The target was muconolactone delta-isomerase from Pontibacter, and the binder was a nanobody, a single antibody domain with three binding loops, CDR1 to CDR3. The site spanned several strands of the target and their neighbouring helices, a surface of mixed hydrophobic and charged side chains. All structures and effects on binding described here came from a structure prediction model, not from laboratory experiments.

Target sequence: MLEYSMFERLPYRSQREALKKEGTLIARRQVNGYTILLYTLGHTFVEVWTGAEAEVVSTFKQTASAMAVLEPYADEIDIRQLISTLS

Starting nanobody sequence: EVQLVESGGGLVQPGGSLRLSCAASGFTISEYLMSWVRQAPGKGLEWIGRIWVLGITNYNPSLKSLVTISRDNSKNTLYLQMNSLRAEDTATYYCATEPESFDLDDDEEYWGQGTTVTVSS

Folding the sequences together gives this model.
Amino acid sequence: MLEYSMFERLPYRSQREALKKEGTLIARRQVNGYTILLYTLGHTFVEVWTGAEAEVVSTFKQTASAMAVLEPYADEIDIRQLISTLS
Amino acid sequence: EVQLVESGGGLVQPGGSLRLSCAASGFTISEYLMSWVRQAPGKGLEWIGRIWVLGITNYNPSLKSLVTISRDNSKNTLYLQMNSLRAEDTATYYCATEPESFDLDDDEEYWGQGTTVTVSS
């Protein structure tokens, strides 16, 4: 858990390794030609923006609610069921 | 060696039901995003649905009332339950892994050989 609260400060390569080893892909969406992958990593959410030969890792505020994180994915997955599964 | 083997296809009457199986070896299906896809004769691929690692399912809206995807982790097997079958459901049915990694060079996509379902009176 402590490692995940410091995740946003890791170098990109370390973030990739953490997501590969310990992350769980829970949702996916498309925006303007980018594919956005949503992972859980411990009790945190992480987005990876992929497209145009680039990958960008994005994190959320520690105070962000699960609903606020998941709402953009509502057209792609049942977010109420997902929230229930995660809790 | 990664392998997906579909089974359970065959001839079925209109209105009937059928359960397809996809036995996996060489990997653990509960750790991957898995999907079912079909191809009717002379048509392109049609996505049926997927099951996420956490067990949540998505379906093609046009099929969601007719199909159910499940898995049995103790048998490392994915299932597709189909109900109220019609002649237009005649197709070869495939199970597949979906890419899960954001690293494109690490994305492994595996497909089975398919199982054929014929809906005919």

Residues are numbered sequentially along each chain, without an antibody numbering scheme. In the starting design, Trp52, Val53, Leu54 and Ile56 of CDR2 covered the target's strand from Thr24 to Arg28 and nearby residues between Ile77 and Leu86. In CDR3, Phe102 lay among target side chains including Leu19, Leu37 and Tyr39, while Glu98, Asp103 and Asp106 formed salt bridges with basic target residues. Each mutant was compared with its parent, meaning the best design up to that point.

The first mutant carried lysine in place of Arg50, threonine in place of Asn58 and threonine in place of Asp103. Predicted binding was stronger, and it became the parent. Lys50 remained near the target's like-charged Arg28 but added a salt bridge to its Glu76. Thr58 kept the hydrogen bond to the backbone of Glu76 and also packed against that residue. Thr103 exchanged salt bridges with the target's Arg16 and Lys20 for packing on Leu19, Lys20 and Tyr39, and the binder's Asp106 lost its salt bridge too. With three simultaneous replacements, none could be credited alone.

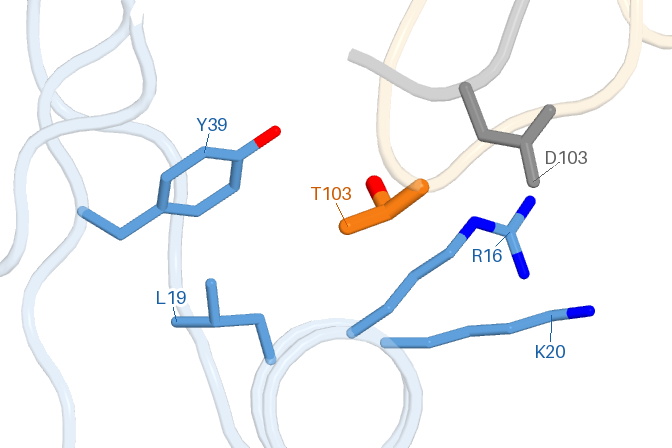
Threonine (new, orange) in place of Asp103 (old, gray), with target Arg16, Leu19, Lys20 and Tyr39 in blue and the old binder laid onto the new pose. Dashes in these pictures mark polar contacts in a single prediction; a bond that most other predictions lack is treated as absent in the text.

Aspartate in place of Leu33, together with lysine in place of Phe102, made predicted binding far weaker. The model could not place this mutant confidently, so only the old contacts offered clues. Leu33 had only grazed the target's Arg28, whereas Phe102 had packed against its Tyr12, Arg16, Leu19, Val48 and Glu55. A lysine near Arg16 may have been repelled, although either new charge could have been responsible.

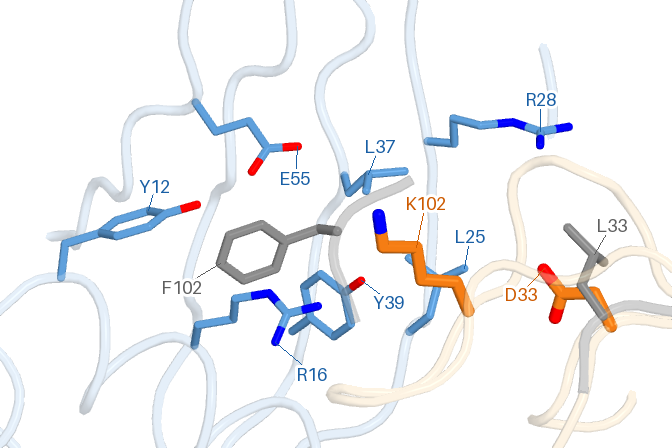
Lysine in place of Phe102 and aspartate in place of Leu33, laid onto the parent's pose near target Tyr12, Arg16, Arg28 and Glu55.

With proline in place of Phe102 as the only change, predicted binding was stronger, and the replacement was carried forward. Proline gave up the aromatic ring's broad contacts and touched just the target's Thr35. Its neighbours gained, however: the backbones of the binder's Pro99 and Glu100 formed hydrogen bonds to the target's Arg28, and the binder's Ser101 also met Thr35. Proline restricts backbone rotation, so it probably favored a CDR3 shape that fitted the strands better. A residue's effect on its loop can outweigh its own contacts.

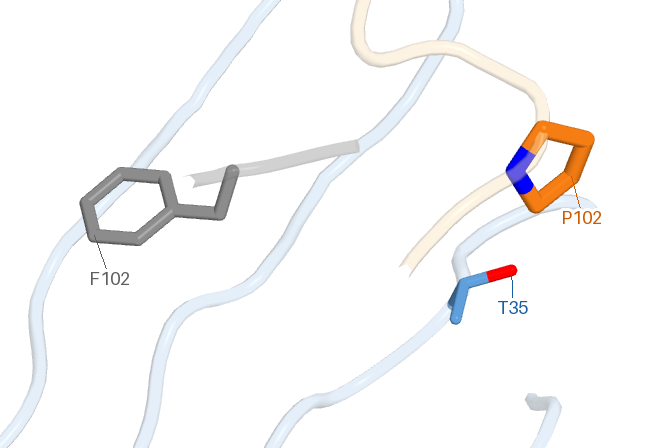
Proline in place of Phe102 beside target Thr35, with the old binder laid onto the new pose.

The next mutant had arginine in place of Leu54 and aspartate in place of Thr103, and its predicted binding was weaker. Leu54 had rested on the target's Thr24, Ile26, Thr85 and Leu86. Arginine reached Leu82 and made hydrogen bonds to Thr85, but lost Thr24 and Leu86. Asp103 added the target's Thr50 to an existing contact with Gly51, while the binder's Glu98 came near the target's like-charged Glu76. Possibly the new hydrogen bonds did not repay the cost of putting a charge on a largely hydrophobic patch.

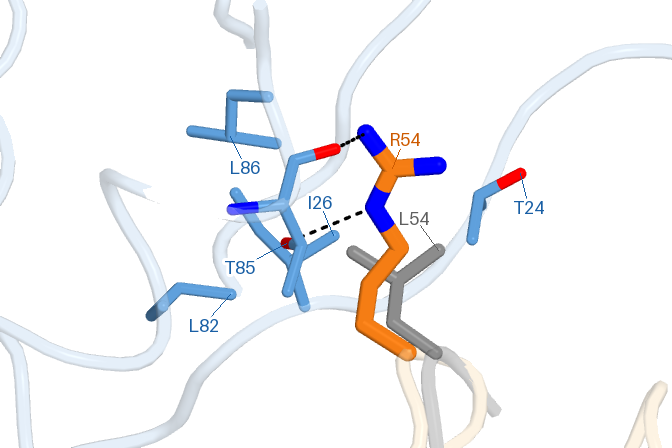
Arginine in place of Leu54, with target Thr24, Ile26, Leu82, Thr85 and Leu86.

Leucine in place of Ile56, threonine in place of Glu98 and leucine in place of Asp106 together gave much weaker predicted binding, with no reliable pose. The two acids had formed salt bridges with the target's Arg28 and Lys20, respectively, which neutral side chains cannot do. Ile56 had fitted against the target's Ile77, Gln81 and Leu82, where leucine's different branching may also have mattered.

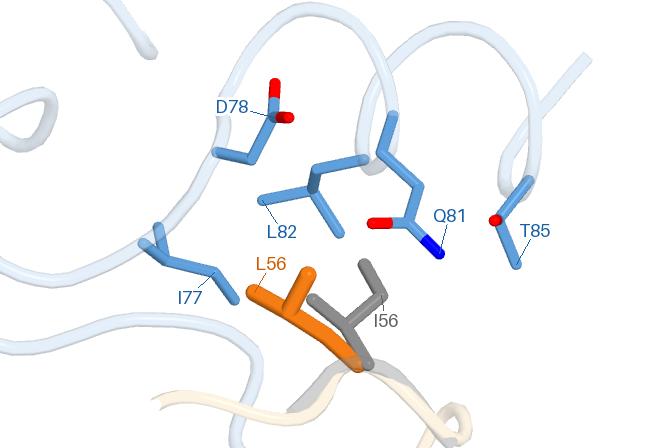
Leucine in place of Ile56, laid onto the parent's pose beside target Ile77, Asp78, Gln81, Leu82 and Thr85.

Another mutant combined leucine in place of Trp52, lysine in place of Leu54 and aspartate in place of Ile56. It was predicted to bind far more weakly, and its position was uncertain. In the parent, these three residues had jointly covered the target's Ile26, Ile77, Leu82 and Leu86. Shrinking one and charging the other two probably dismantled that hydrophobic cluster, since charged groups are costly to take out of water.

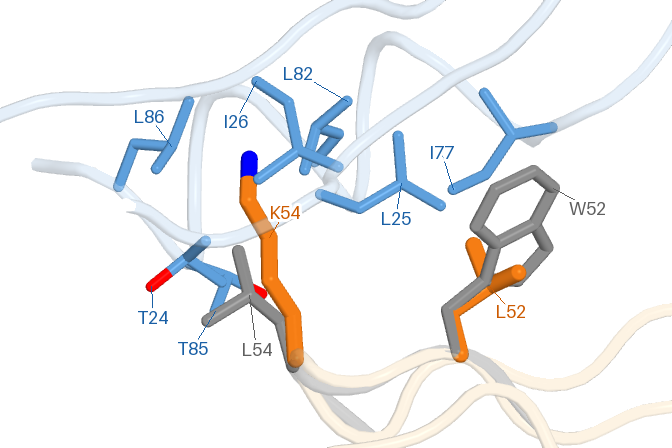
Leucine in place of Trp52 and lysine in place of Leu54, laid onto the parent's pose near target Thr24, Ile26, Ile77 and Leu86.

Phenylalanine in place of Leu33 was tried with leucine in place of Trp52 and aspartate in place of Leu104. Predicted binding fell steeply, and no trustworthy complex emerged. Trp52 had spanned the target's Ile26, Ala27, Arg28 and Ile77, a reach that leucine was unlikely to match. Leu104 had touched the target's Thr50 and Glu55, so an aspartate there risked facing another acid. Neither effect could be separated from the added bulk at binder position 33.

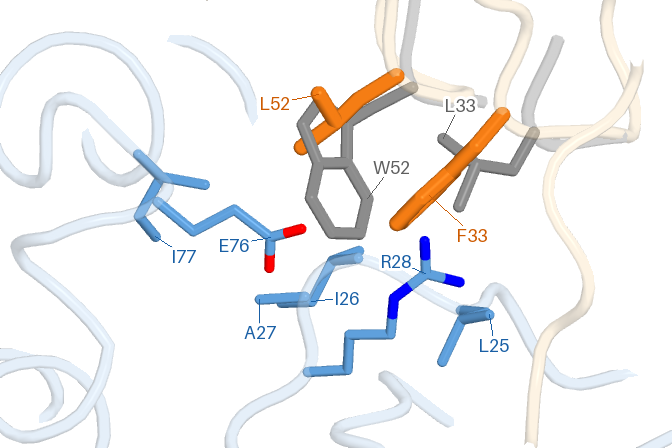
Leucine in place of Trp52 and phenylalanine in place of Leu33, with target Leu25 to Arg28, Glu76 and Ile77.

Leucine in place of Ser101, on its own, left predicted binding far weaker. The serine had nestled against the target's Thr35, Leu37 and Thr50, with a hydrogen bond to Thr50. Leucine kept Leu37 but otherwise lay against Arg16, Lys20, Tyr39 and Val48. Meanwhile, the binder's Pro99 and Glu100 lost their backbone hydrogen bonds to the target's Arg28, and Glu100 came off Leu37. The larger side chain apparently rearranged the loop, undoing bonds that had arrived with Pro102.

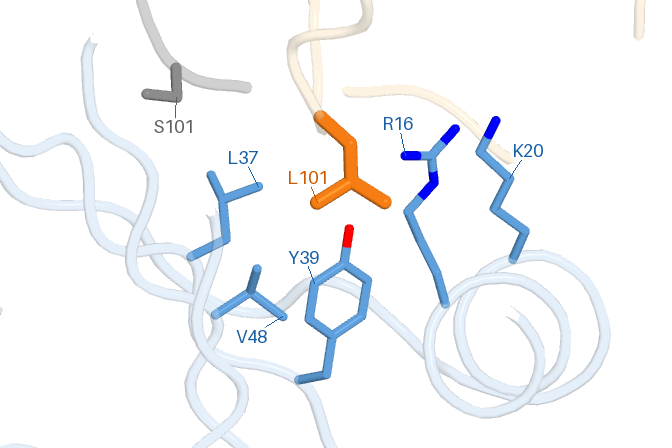
Leucine in place of Ser101, with target Arg16, Lys20, Leu37, Tyr39 and Val48 and the old binder laid onto the new pose.

Leucine in place of Ser101 was then joined by phenylalanine in place of Leu104 and glutamate in place of Asp106. Predicted binding was again much weaker than the parent's. Here Leu101 stayed on the target's Leu37 and Thr50, but without serine's hydrogen bond. Phe104 left the target's Thr50 and Glu55 for Arg16, and Glu106 preserved the salt bridge to Lys20. The binder's Thr103 traded its contact with the target's Gly51 for a hydrogen bond to Glu55. As before, the binder's Glu100 lost its hold on Arg28 and Leu37, suggesting Leu101 as a shared cause.

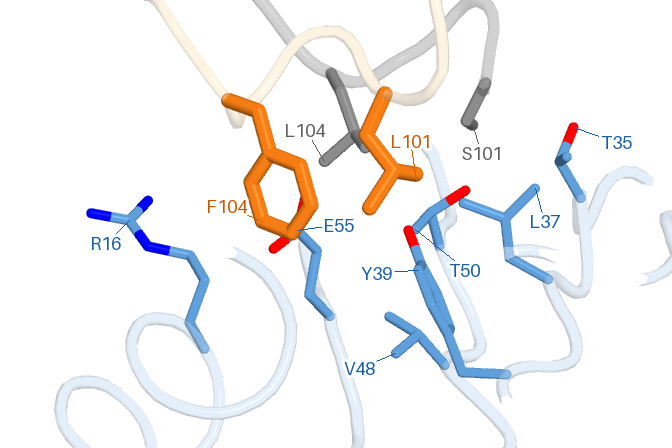
Leucine in place of Ser101 and phenylalanine in place of Leu104, with target residues including Arg16, Leu37, Thr50 and Glu55.

A mutant with glutamate in place of Leu33, tyrosine in place of Lys50 and leucine in place of Val53 had far weaker predicted binding and could not be positioned with confidence. Tyrosine could not keep lysine's salt bridge to the target's Glu76, and leucine enlarged a side chain that had rested on its Thr24. The old contacts did not reveal which replacement mattered most.

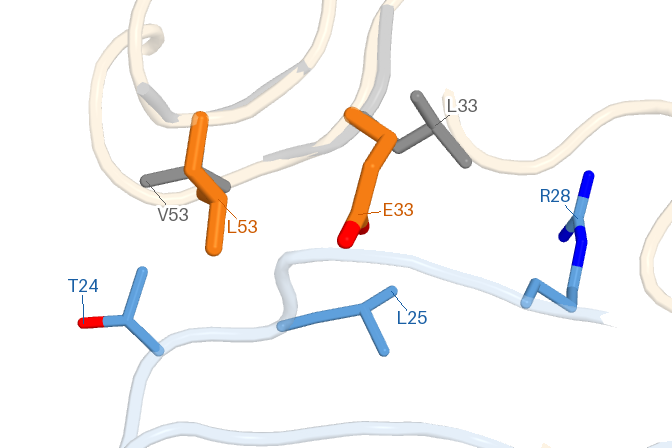
Leucine in place of Val53 and glutamate in place of Leu33, laid onto the parent's pose near target Thr24, Leu25 and Arg28.

Aspartate in place of Trp52 weakened predicted binding greatly, leaving no dependable pose. This single replacement isolated the tryptophan. An acid might seem a good partner for the target's Arg28, but aspartate is short and strongly hydrated, and probably could not substitute for a broad ring lying across Ile26, Ala27 and Ile77 as well.

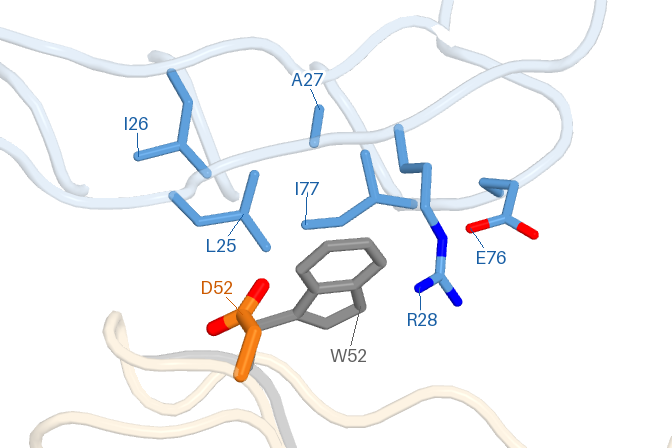
Aspartate in place of Trp52, laid onto the parent's pose beside target Leu25 to Arg28, Glu76 and Ile77.

With tryptophan in place of Leu54, predicted binding was far weaker, and the model found no convincing arrangement. Both side chains are hydrophobic, so size and shape were the likely problem. The space that leucine had occupied among the target's Thr24, Ile26, Thr85 and Leu86 may have been too tight for a rigid double ring.

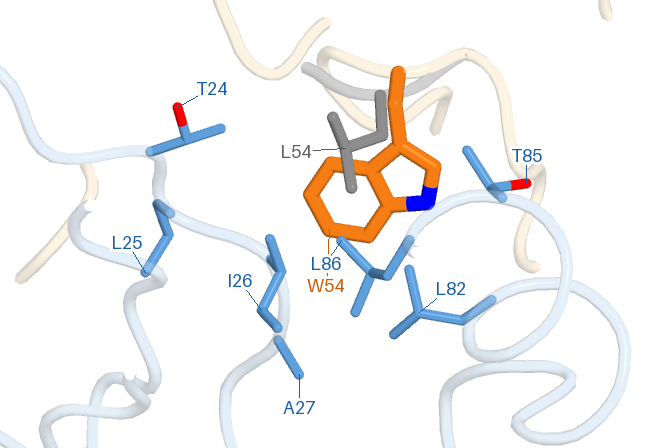
Tryptophan in place of Leu54, with target Thr24 to Ala27, Leu82, Thr85 and Leu86.

Serine in place of Trp52 produced much weaker predicted binding and an uncertain pose. Serine is uncharged, so aspartate's charge was not needed to explain the earlier loss at this position. Both replacements removed the large surface that had covered the target's Ile26 to Arg28 and Ile77, which seemed the simpler explanation.

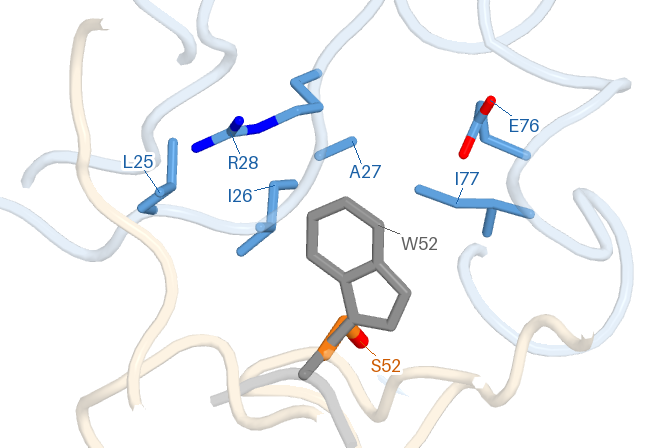
Serine in place of Trp52, with target Leu25 to Arg28, Glu76 and Ile77.

Proline in place of Leu33 came paired with lysine in place of Ser101. Predicted binding dropped sharply, and the complex could not be modelled reliably. A long, charged lysine was probably a poor fit for serine's spot against the target's Thr35, Leu37 and Thr50, in keeping with the leucine results. Proline may also have distorted CDR1.

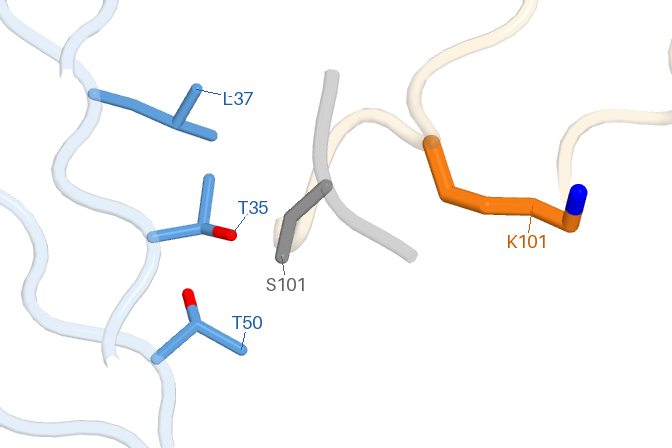
Lysine in place of Ser101, with target Thr35, Leu37 and Thr50.

When glycine stood in place of Lys50, predicted binding was far weaker, with no clear placement on the target. Removing the side chain should have relieved any repulsion from the target's Arg28, but it also removed the salt bridge to Glu76. In addition, glycine leaves a gap and loosens the backbone, so the long side chain may have been supporting CDR2.

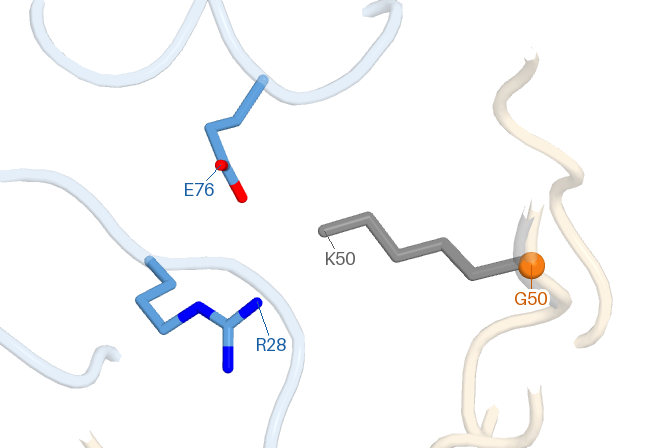
Glycine in place of Lys50, laid onto the parent's pose near target Arg28 and Glu76.

Phenylalanine in place of Trp52, combined with aspartate in place of Thr103, gave much weaker predicted binding and no credible pose. Thr103 had touched only the target's Gly51, whereas Trp52 had stretched from the target's strand to Ile77. The smaller ring was therefore the likelier cause, although it was not tested alone.

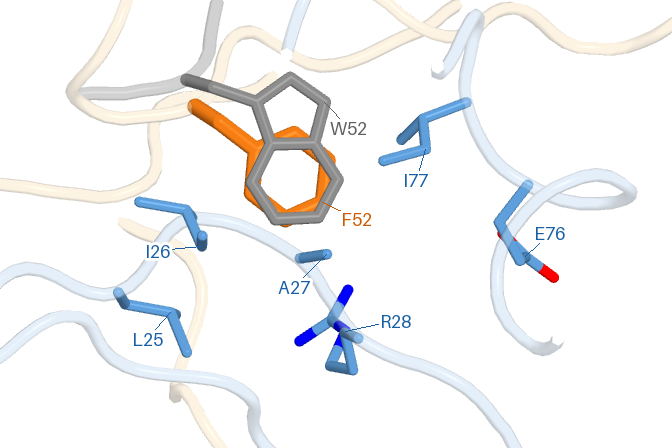
Phenylalanine in place of Trp52, with target Leu25 to Arg28, Glu76 and Ile77.

The mutant with tryptophan in place of Glu98 was predicted to bind far more weakly, and its pose was unresolved. Glu98 had formed a salt bridge with the target's Arg28, the same residue held by the CDR3 backbone. Losing the charge, adding a bulky ring, or both could have upset that network.

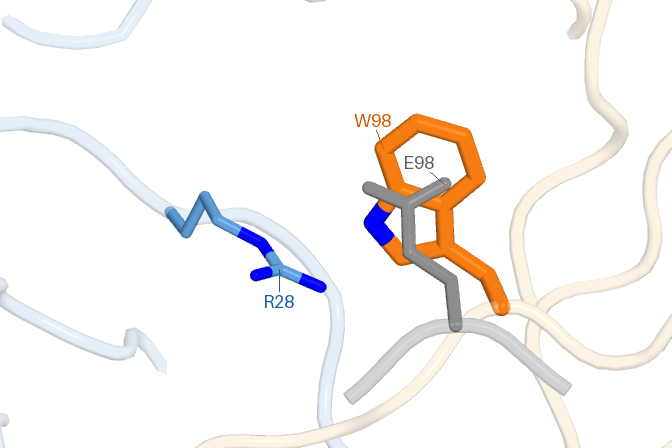
Tryptophan in place of Glu98, beside target Arg28.

Arginine in place of Lys50, with aspartate in place of Thr103, made predicted binding stronger, and both replacements were kept. Arg50 lacked the salt bridge to the target's Glu76 and remained near Arg28, so that bridge was evidently dispensable. Asp103 packed on the target's Thr50 as well as Gly51, and the binder's Leu33 gained contact with the target's Leu25. The extra packing may have helped, though the contacts did not fully explain the gain. Because Asp103 was accommodated here, Arg54 and Phe52 looked more responsible for the earlier losses in which it took part.

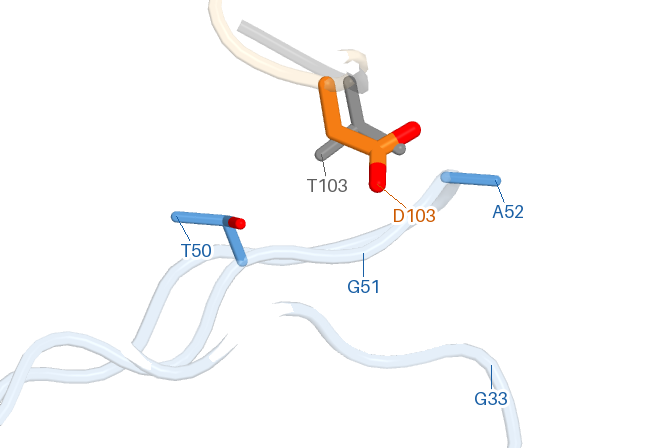
Aspartate in place of Thr103, with target Gly33, Thr50, Gly51 and Ala52.

This mutant was the best of the series, with far stronger predicted binding than the start and a moderately confident modelled interface. Since binder positions 50 and 103 had returned to their starting residues, it differed only by threonine in place of Asn58 and proline in place of Phe102.

Final nanobody sequence: EVQLVESGGGLVQPGGSLRLSCAASGFTISEYLMSWVRQAPGKGLEWIGRIWVLGITTYNPSLKSLVTISRDNSKNTLYLQMNSLRAEDTATYYCATEPESPDLDDDEEYWGQGTTVTVSS

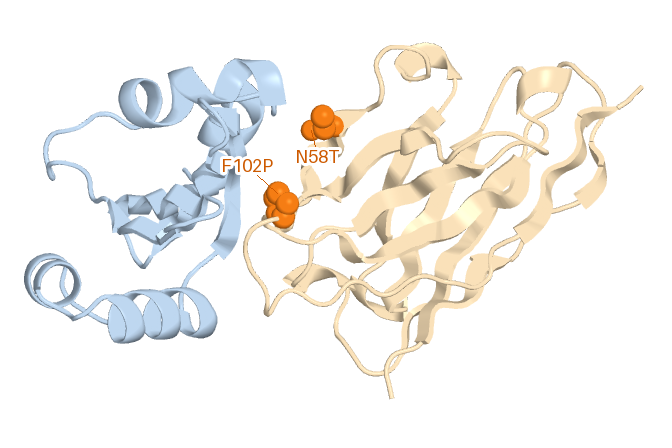
The final complex, with the target in pale blue, the binder in pale orange and its changed side chains, Thr58 and Pro102, as orange spheres.

Against this target, the predictions favored a closely fitted hydrophobic CDR2: tryptophan at 52, leucine at 54, and Val53 and Ile56 alongside, covering the target around Ile26, Ile77 and Leu82. They also favored a long, basic side chain at binder position 50, while Thr58 kept a hydrogen bond to the backbone of the target's Glu76. In CDR3, they favored glutamate at 98 facing the target's Arg28, a small hydrogen-bonding serine at 101, and proline at 102, which appeared to bring the loop's backbone onto Arg28. Asp103 and Leu104 on the target's Thr50, and Asp106 opposite its Lys20, rounded out this side, although none was tested alone. The clearest things to avoid were small polar residues at binder position 52, glycine at 50, tryptophan at 54 or 98, and extra bulk at 101. Charges within the CDR2 hydrophobic cluster also looked unfavorable.